The surface this nanobody covers on the ATP-dependent Clp protease proteolytic subunit centres on a polar loop bearing a glutamate and a glutamine. Neighbouring helices offer a hydrophobic patch, and lysines and arginines line the rim.

Target sequence: MHRKRREHADAASQYHFEGETMKWTSMISPLIKEVELRKNPVIIRVNKFDEKSAKEFQDQVSLAHNTGQKIIPVVIDSYGGQVYSLMSMISAISHAELPVATIIEGKAMSCGAILFSFGEQGLRFMDPDATVMIHDVSSMEYGKVEEIKASADETERLNQKVYTMMARNCGKKDDYFLKLVHKKGHADWFLDASVAKRHGLANQLRVPKFNISVDVSIDFE

Starting nanobody: QWQLVESGGGLVQAGGSLRLSCTASGFTSDKYSMGWYRQTAGNEREWVAWIYGETVTSYADSVKGRFTISRDNAKNTVYLQMNSLKPEDTAVYYCAAEYKDPRLGSYISYWGQGTPVTVSS

The predicted pose of the binder on its target:
């Protein structure tokens, strides 16, 4: 069979978007390119906390505001990392206009647990088989005595700050998690899904499905 | 200076209904998420329902299908319609609002004083 077709040499031919992206060919106008961007929802995945991942996170939060999505999903599967990179990600969330949903798929440990708590109330989802781990902020420092003391002071300041934030995010008194970590002798505290929910950290023990649809209309003049 | 004032609590028989209201002052509510927690004696506060803007909502499993959260941004008021009430819904219900503070990098929650709800069998 031949033919066909091709009246699409005319700009009137188009592909409809059905859940996932579909690109039109070289006759796409700047307006259609903007529509294509808006049809590619941003789902942020966090596996580590370093300078590169923090920059990518910032960029993805910014991009998410241009896709027409109404929620920013942040999927966490991480052993943690650098606290300053975590602080950068928190800053991006605090300036976002869109609500953030956080989802644990596997593990959220250390920085990952704290980031998880920044999902909106009711939008902190945890896979029933996932694990949260909470522990004191740690560092290793070599040098003169005064350099070690300054590092220890900063580590304690960061520890107080992040666990106060986590407590507030969970609707708890400021020292709620600090007291619990203290009761554990400052050892790693591993929480399964039911325990994380009991402490107000997880809201829902399931991994949500994200279905995004966008209506596109194009007028040819 | 945010203030949250709850009303609408009371005594109701099982199967009955109540409507809680929470009026906010000191902010424009259309940019903030708001919702309800509840607390029974000897337990921590439990998240119940939350609304994000006008249309995005989320509910605890224990109340899905029975409770409905809504807001009237012109009145800076959030409502919790509670239907098919059960004795286990007996609690003090707290309104809460979250404001993002770019300087602190965290969510700040404001709490109402609470409104008691008793569901008798």
């Amino acid at each position: 069979m031949h033919r066909k077709r091709r009246e699409h040499a005319d700009a009137a031919s188009q592909y409809h978007f059905e859940g996932e992206t579909m690109k039109w060919t070289s006759m796409i106008s700047p307006l259609i390119k903007e529509v294509e961007l808006r049809k590619n929802p941003v789902i942020i995945r966090v596996n580590k906390f370093d300078e590169k991942s923090a920059k990518e996170f910032q960029d993805q939060v910014s991009l998410a505001h241009n896709t027409g999505q109404k929620i920013i999903p942040v999927v966490i599967d991480s052993y943690g990392g650098q606290v300053y990179s975590l602080m950068s990600m928190i800053s991006a969330i605090s300036h976002a206009e869109l609500p953030v949903a956080t989802i644990i798929e596997g593990k959220a440990m250390s920085c990952g647990a704290i980031l998880f708590s920044f999902g909106e109330q009711g939008l902190r989802f945890m896979d029933p088989d996932a694990t949260v781990m909470i522990h004191d902020v740690s560092s290793m420092e070599y040098g003169k005595v005064e350099e070690i003391k300054a590092s220890a002071d900063e580590t304690e300041r960061l520890n107080q700050k992040v666990y106060t934030m986590m407590a507030r995010n969970c609707g708890k008194k400021d020292d709620y998690f600090l007291k619990l970590v203290h009761k554990k002798g400052h050892a790693d505290w591993f929480l399964d899904a039911s325990v994380a929910k009991r402490h107000g950290l997880a809201n829902q023990l399931r991994v949500p499905k994200f279905n995004i649809s966008v209506d596109v209309s194009i007028d040819f003049e | 200076q945010w203030q949250l004032v709850e009303s609408g609590g009371g005594l109701v028989q099982a199967g009955g209904s109540l409507r809680l209201s929470c009026t906010a002052s000191g902010f424009t509510s259309d940019k903030y998420s708001m919702g309800w927690y509840r607390q029974t004696a000897g337990n921590e506060r439990e998240w119940v329902a939350w609304i994000y803007g006008e249309t995005v909502t989320s509910y605890a499993d224990s109340v899905k299908g029975r409770f409905t959260i809504s807001r009237d941004n012109a009145k800076n008021t959030v409502y919790l319609q509670m239907n098919s009430l059960k004795p286990e819904d007996t609690a003090v219900y707290y309104c809460a609002a979250e404001y993002k503070d770019p300087r602190l990098g965290s969510y700040i929650s404001y709490w109402g004083q609470g409104t008691p709800v008793t569901v008798s069998s």

Every structure and binding outcome here comes from computation, not experiment. Numbering is sequential along each chain, not by an antibody scheme. Replacements are always in the binder, and each candidate is compared with the current lead, initially the starting nanobody.

The first candidate combines W to T at position 50, K to Y at position 100 and Y to D at position 107. Predicted affinity is far lower. In the lead, W50 in CDR2 rests against target Q121, while in CDR3, K100 forms a salt bridge and Y107 a hydrogen bond with target E120. The candidate cannot be placed reliably, but removing a positive charge and adding a negative one beside that glutamate plausibly contributes.

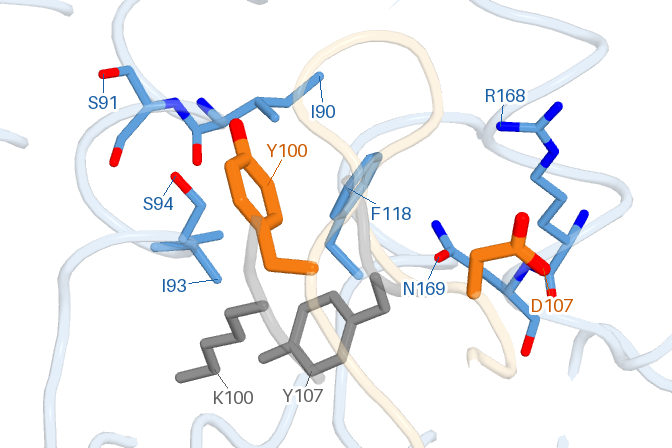
K to Y at position 100 and Y to D at position 107, overlaid on the earlier pose near target S94 and F118, with old side chains gray, new ones orange and target residues blue. Here and below, any dashes link polar atoms that lie close in one sampled model; the text counts only contacts that most of the models share.

Replacing Y with D at position 52 is predicted to be harmless, and the lead stays. This CDR2 tyrosine lies against target P99, E120 and L123 and hydrogen-bonds to the backbone of target Q121. Aspartate makes no lasting contact, so even a well-connected side chain can apparently be dispensable.

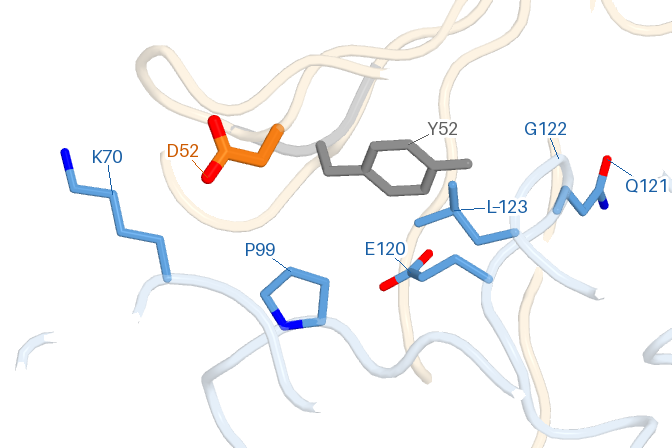
Y to D at position 52, near target P99, E120 and L123.

With S to H at position 58, the candidate is a poorer predicted binder. This CDR2 serine hydrogen-bonds to target Q204 and the backbone of target G122. Histidine may be too bulky here, though no dependable model shows where it would sit.

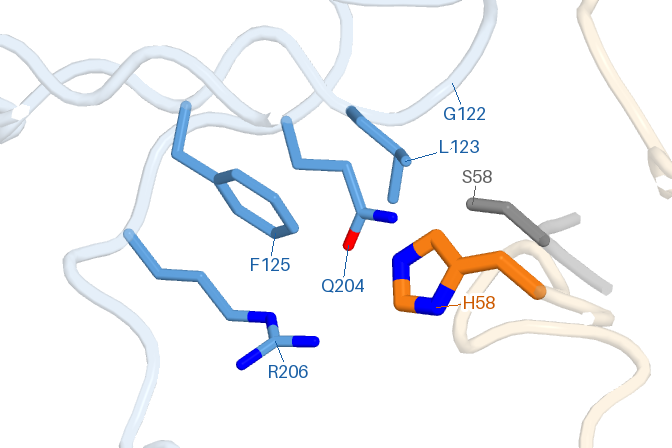
S to H at position 58, near target G122 and Q204.

Changing Y to K at position 52 lowers predicted affinity. The ring that covers target P99 and L123 is gone, and the binding geometry becomes uncertain. Since aspartate is tolerated, the cause is probably lysine's own length or charge.

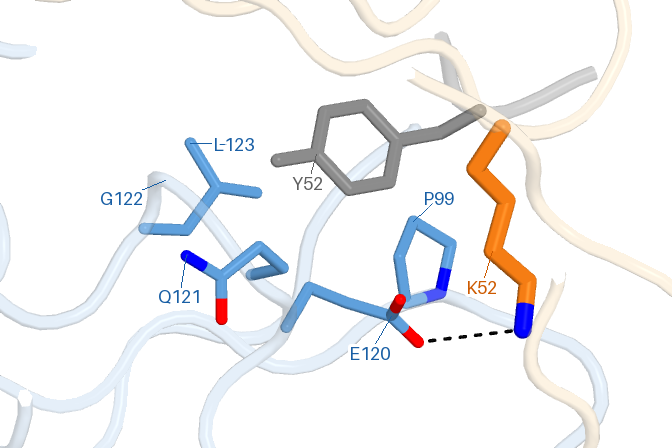
Y to K at position 52, beside target P99 and E120.

The replacement G to L at position 105 is predicted to be helpful and enters the lead. Glycine in CDR3 only grazes target I90, S94, F118 and M165, whereas leucine settles against the methionine. Burying hydrophobic surface likely outweighs the contacts lost elsewhere, with target Q121 and F118.

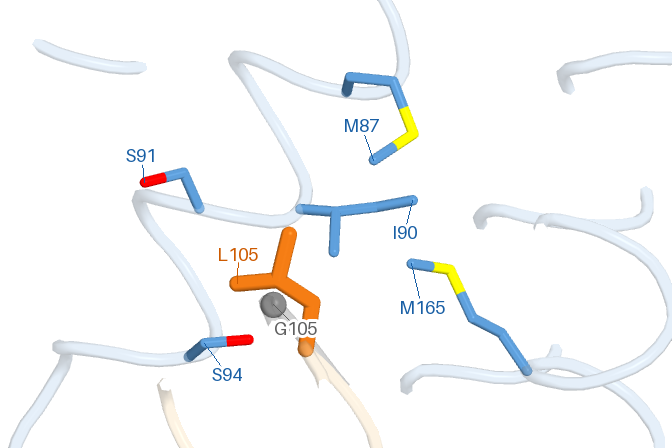
G to L at position 105, facing target I90, S94 and M165.

Next, E to R at position 98 leaves predicted affinity about the same and is not kept. The CDR3 glutamate sits near the like-charged target E120. Arginine hydrogen-bonds to target Q121 and the backbone of target N169, but approaches the positive target R124, while binder S58 loses its hydrogen bonds. Gains and losses may cancel.

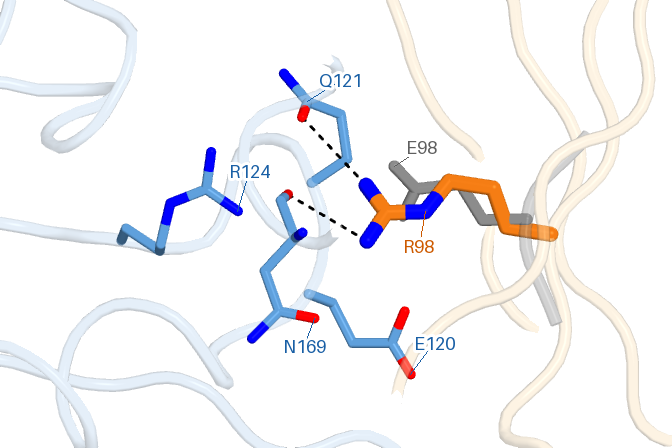
E to R at position 98, among target E120, Q121, R124 and N169.

A candidate with Y to F at position 107, I to T at position 108 and S to T at position 109 scores level with the current lead, which stands. Phenylalanine preserves the ring's contacts with target F118, E120 and N169, suggesting that the hydroxyl is optional. The other two CDR3 positions have no steady partner before or after.

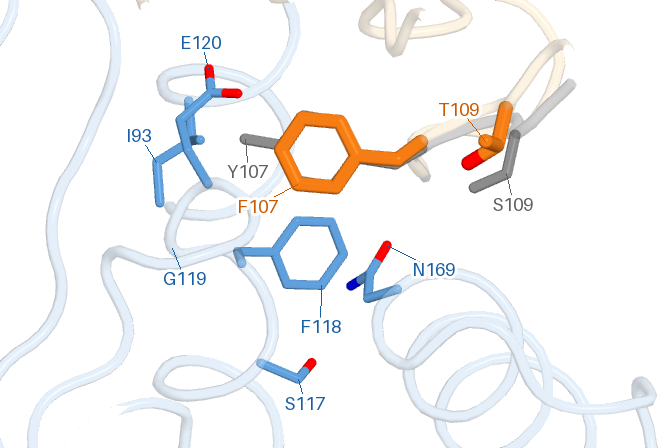
Y to F at position 107 and S to T at position 109, with target F118, E120 and N169.

Alone, I to V at position 108 is predicted to be harmless but is not adopted. Neither side chain engages the target consistently, which may be why trimming a carbon matters little.

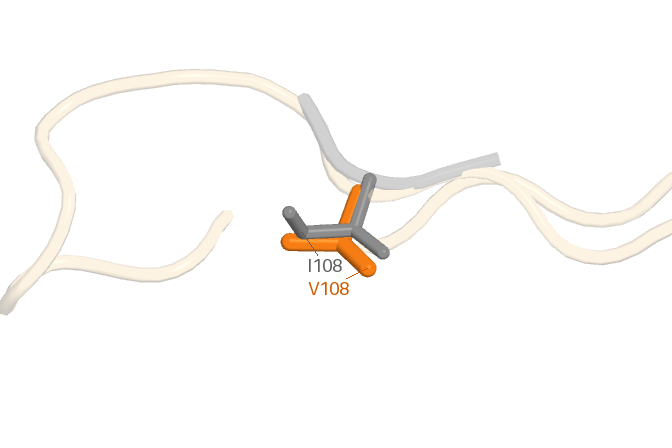
I to V at position 108, with no target residue close enough to draw.

Together, T to D at position 55, L to W at position 104 and L to T at position 105 are predicted to be harmful. Aspartate in CDR2 gains a salt bridge to target K70. In CDR3, however, tryptophan finds no stable contact, and threonine only brushes target M165. Losing leucine's packing there is a plausible cause, though it is not isolated.

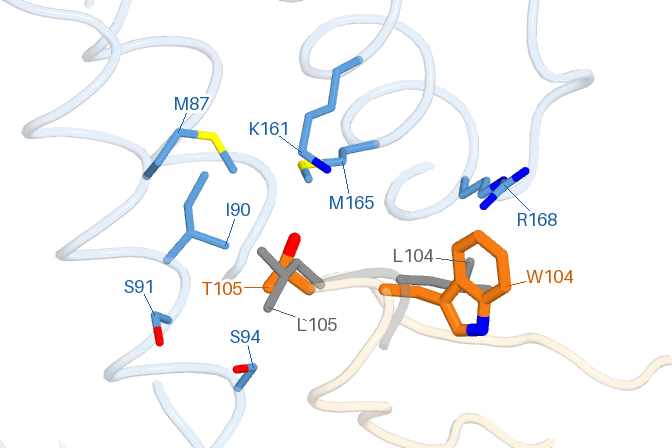
L to W at position 104 and L to T at position 105, near target K161, M165 and R168.

Changing S to A at position 58 makes little difference to predicted affinity, so serine stays. Alanine gives up the hydrogen bonds to target G122 and Q204. Set beside the histidine result, this suggests that small size matters more than those bonds.

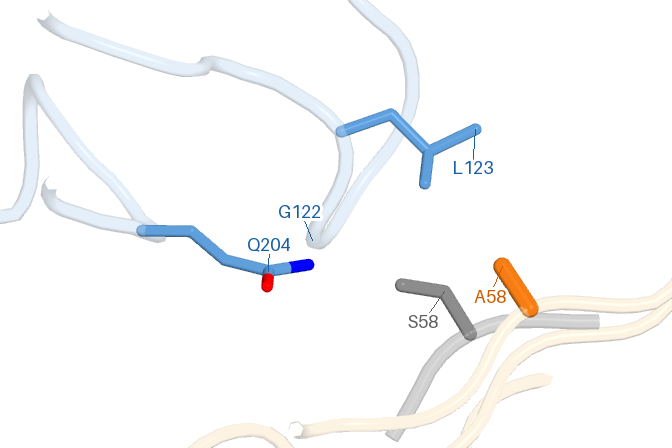
S to A at position 58, beside target G122, L123 and Q204.

The candidate pairing Y to I at position 52 with Y to N at position 107 is predicted to bind more weakly. Isoleucine retains most of tyrosine's packing but loses the hydrogen bond to target Q121. Asparagine hydrogen-bonds to target N169 but no longer covers target F118 and E120. Either change, or losing both rings at once, could be responsible.

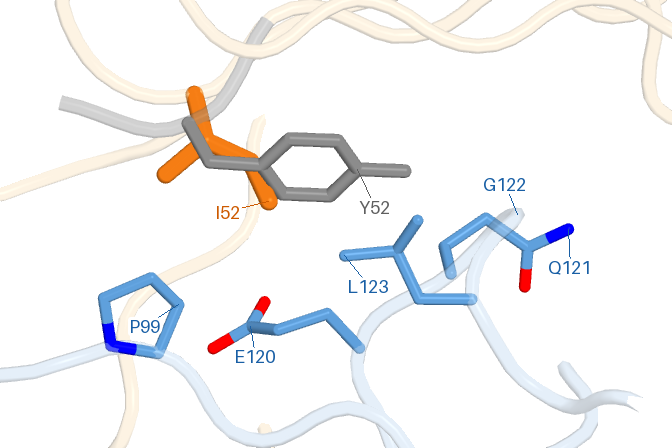
Y to I at position 52, against target P99, E120 and L123.

Combining T to D at position 55, E to R at position 98 and R to E at position 103 gives higher predicted affinity, and all three enter the lead. Aspartate pairs with target K70, and arginine reaches target Q121 and the backbone of target N169. Position 103 in CDR3 has no regular partner either way, although a negative charge might suit the basic rim. The credit belongs to the combination.

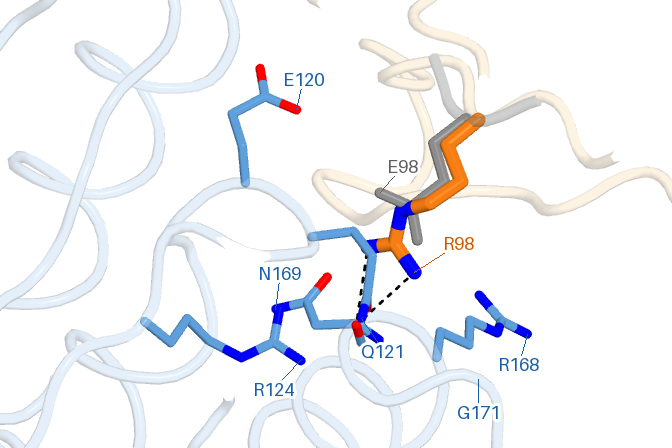
E to R at position 98, with target Q121, R124 and N169.

With S to E at position 33 and S to N at position 58, the candidate scores far below the current lead. Binder S33 in CDR1 lies near target E120, so a glutamate there may be repelled, and it forms no lasting contact. Asparagine hydrogen-bonds to the backbone of target G122 and touches target L123, but a cost from its extra bulk cannot be excluded.

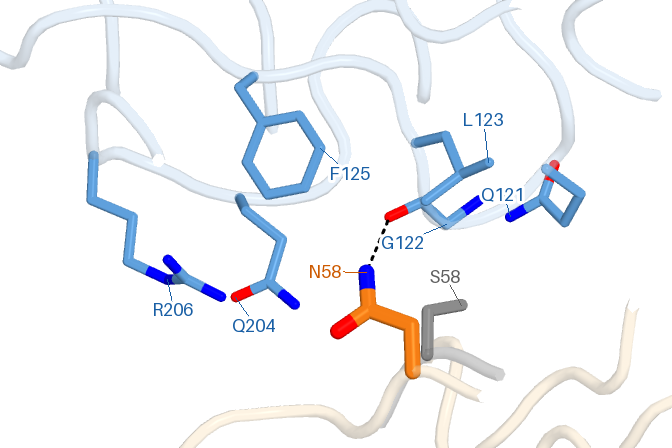
S to N at position 58, near target G122, L123 and Q204.

The set W to Q at position 50, S to T at position 106 and Y to Q at position 107 is predicted to be harmless, leaving the lead unchanged. Binder Q50 still meets target Q121, and binder T106 still meets target M165 and R168. Binder Q107 hydrogen-bonds to the backbone of target G119, so a ring appears unnecessary in this setting.

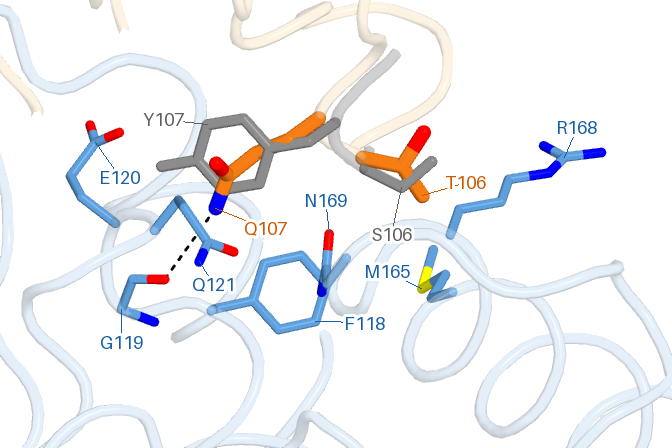
S to T at position 106 and Y to Q at position 107, with target G119, M165 and R168.

Making W to S at position 50 along with I to V at position 108 yields a better predicted binder, which becomes the lead. Serine scarcely reaches target Q121, and valine only skims target R168, so local contacts do not explain the gain. In the framework, binder D61 gains a salt bridge to target K197, and binder K64 a hydrogen bond to target Q204. As valine alone is neutral in an earlier lead, removing tryptophan may be what lets the nanobody settle differently.

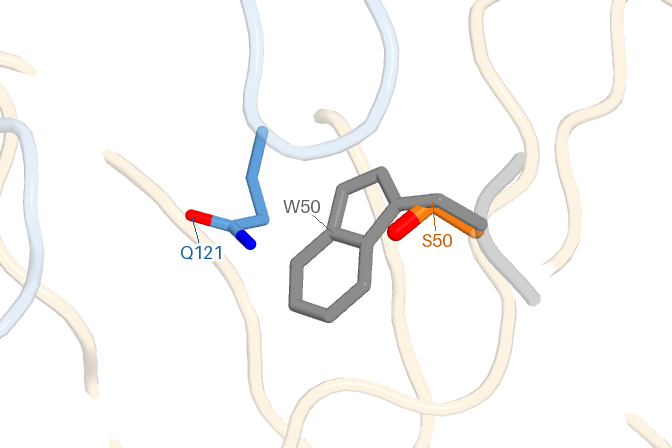
W to S at position 50, beside target Q121.

Predicted affinity is lower after D to W at position 55. Tryptophan leans on target K70 but cannot reproduce aspartate's salt bridge, suggesting that charge serves better than bulk here.

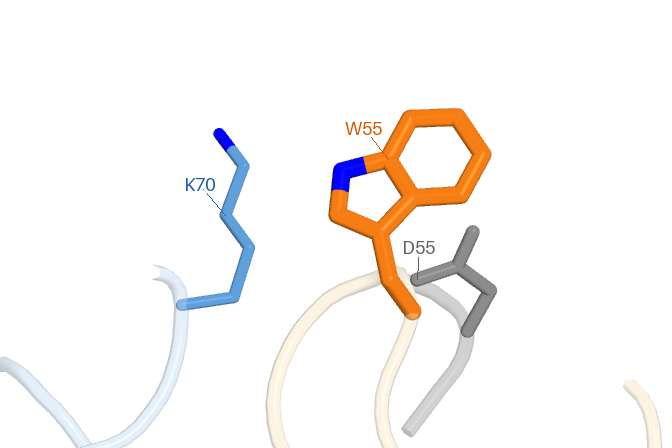
D to W at position 55, next to target K70.

The candidate with L to F at position 105 scores about the same as the current lead and is not kept. Leucine in this lead rests on target S94, and phenylalanine also reaches target I90 and M165. Either hydrophobic side chain seems sufficient.

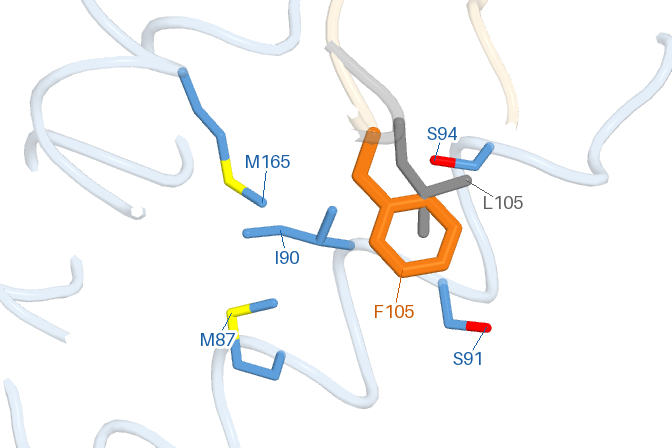
L to F at position 105, facing target I90, S94 and M165.

The best design overall carries S50, D55, R98, E103, L105 and V108. It is predicted to bind far more tightly than the starting nanobody, and its interface is modelled with confidence.

Final sequence: QWQLVESGGGLVQAGGSLRLSCTASGFTSDKYSMGWYRQTAGNEREWVASIYGEDVTSYADSVKGRFTISRDNAKNTVYLQMNSLKPEDTAVYYCAARYKDPELLSYVSYWGQGTPVTVSS

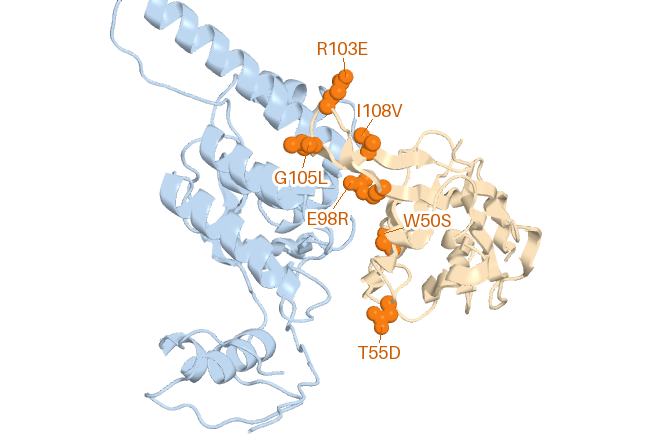
The final complex, with the target pale blue, the binder pale orange and side chains that differ from the start as orange spheres.

The predictions favor a binder with a hydrophobic side chain, leucine or phenylalanine, at position 105 against the target's helices. They also favor acidic residues around the basic rim: binder D55 pairs with target K70, and binder E44, D61 and D101, none of them varied, pair with target K172, K197 and R168 respectively. Binder S33, W47, Y52, R98 and Y107 cover the central loop, while binder K100 hydrogen-bonds to the target backbone around S94.

Position 58 does best small, as serine or alanine, and position 50 needs no large ring. Position 107 accepts tyrosine, phenylalanine or glutamine in the combinations tried. The predictions argue against lysine at 52, tryptophan at 55 and histidine at 58. They also cast doubt on acidic residues at 33 or 107, beside target E120, and on threonine at 105, although that evidence comes only from grouped replacements.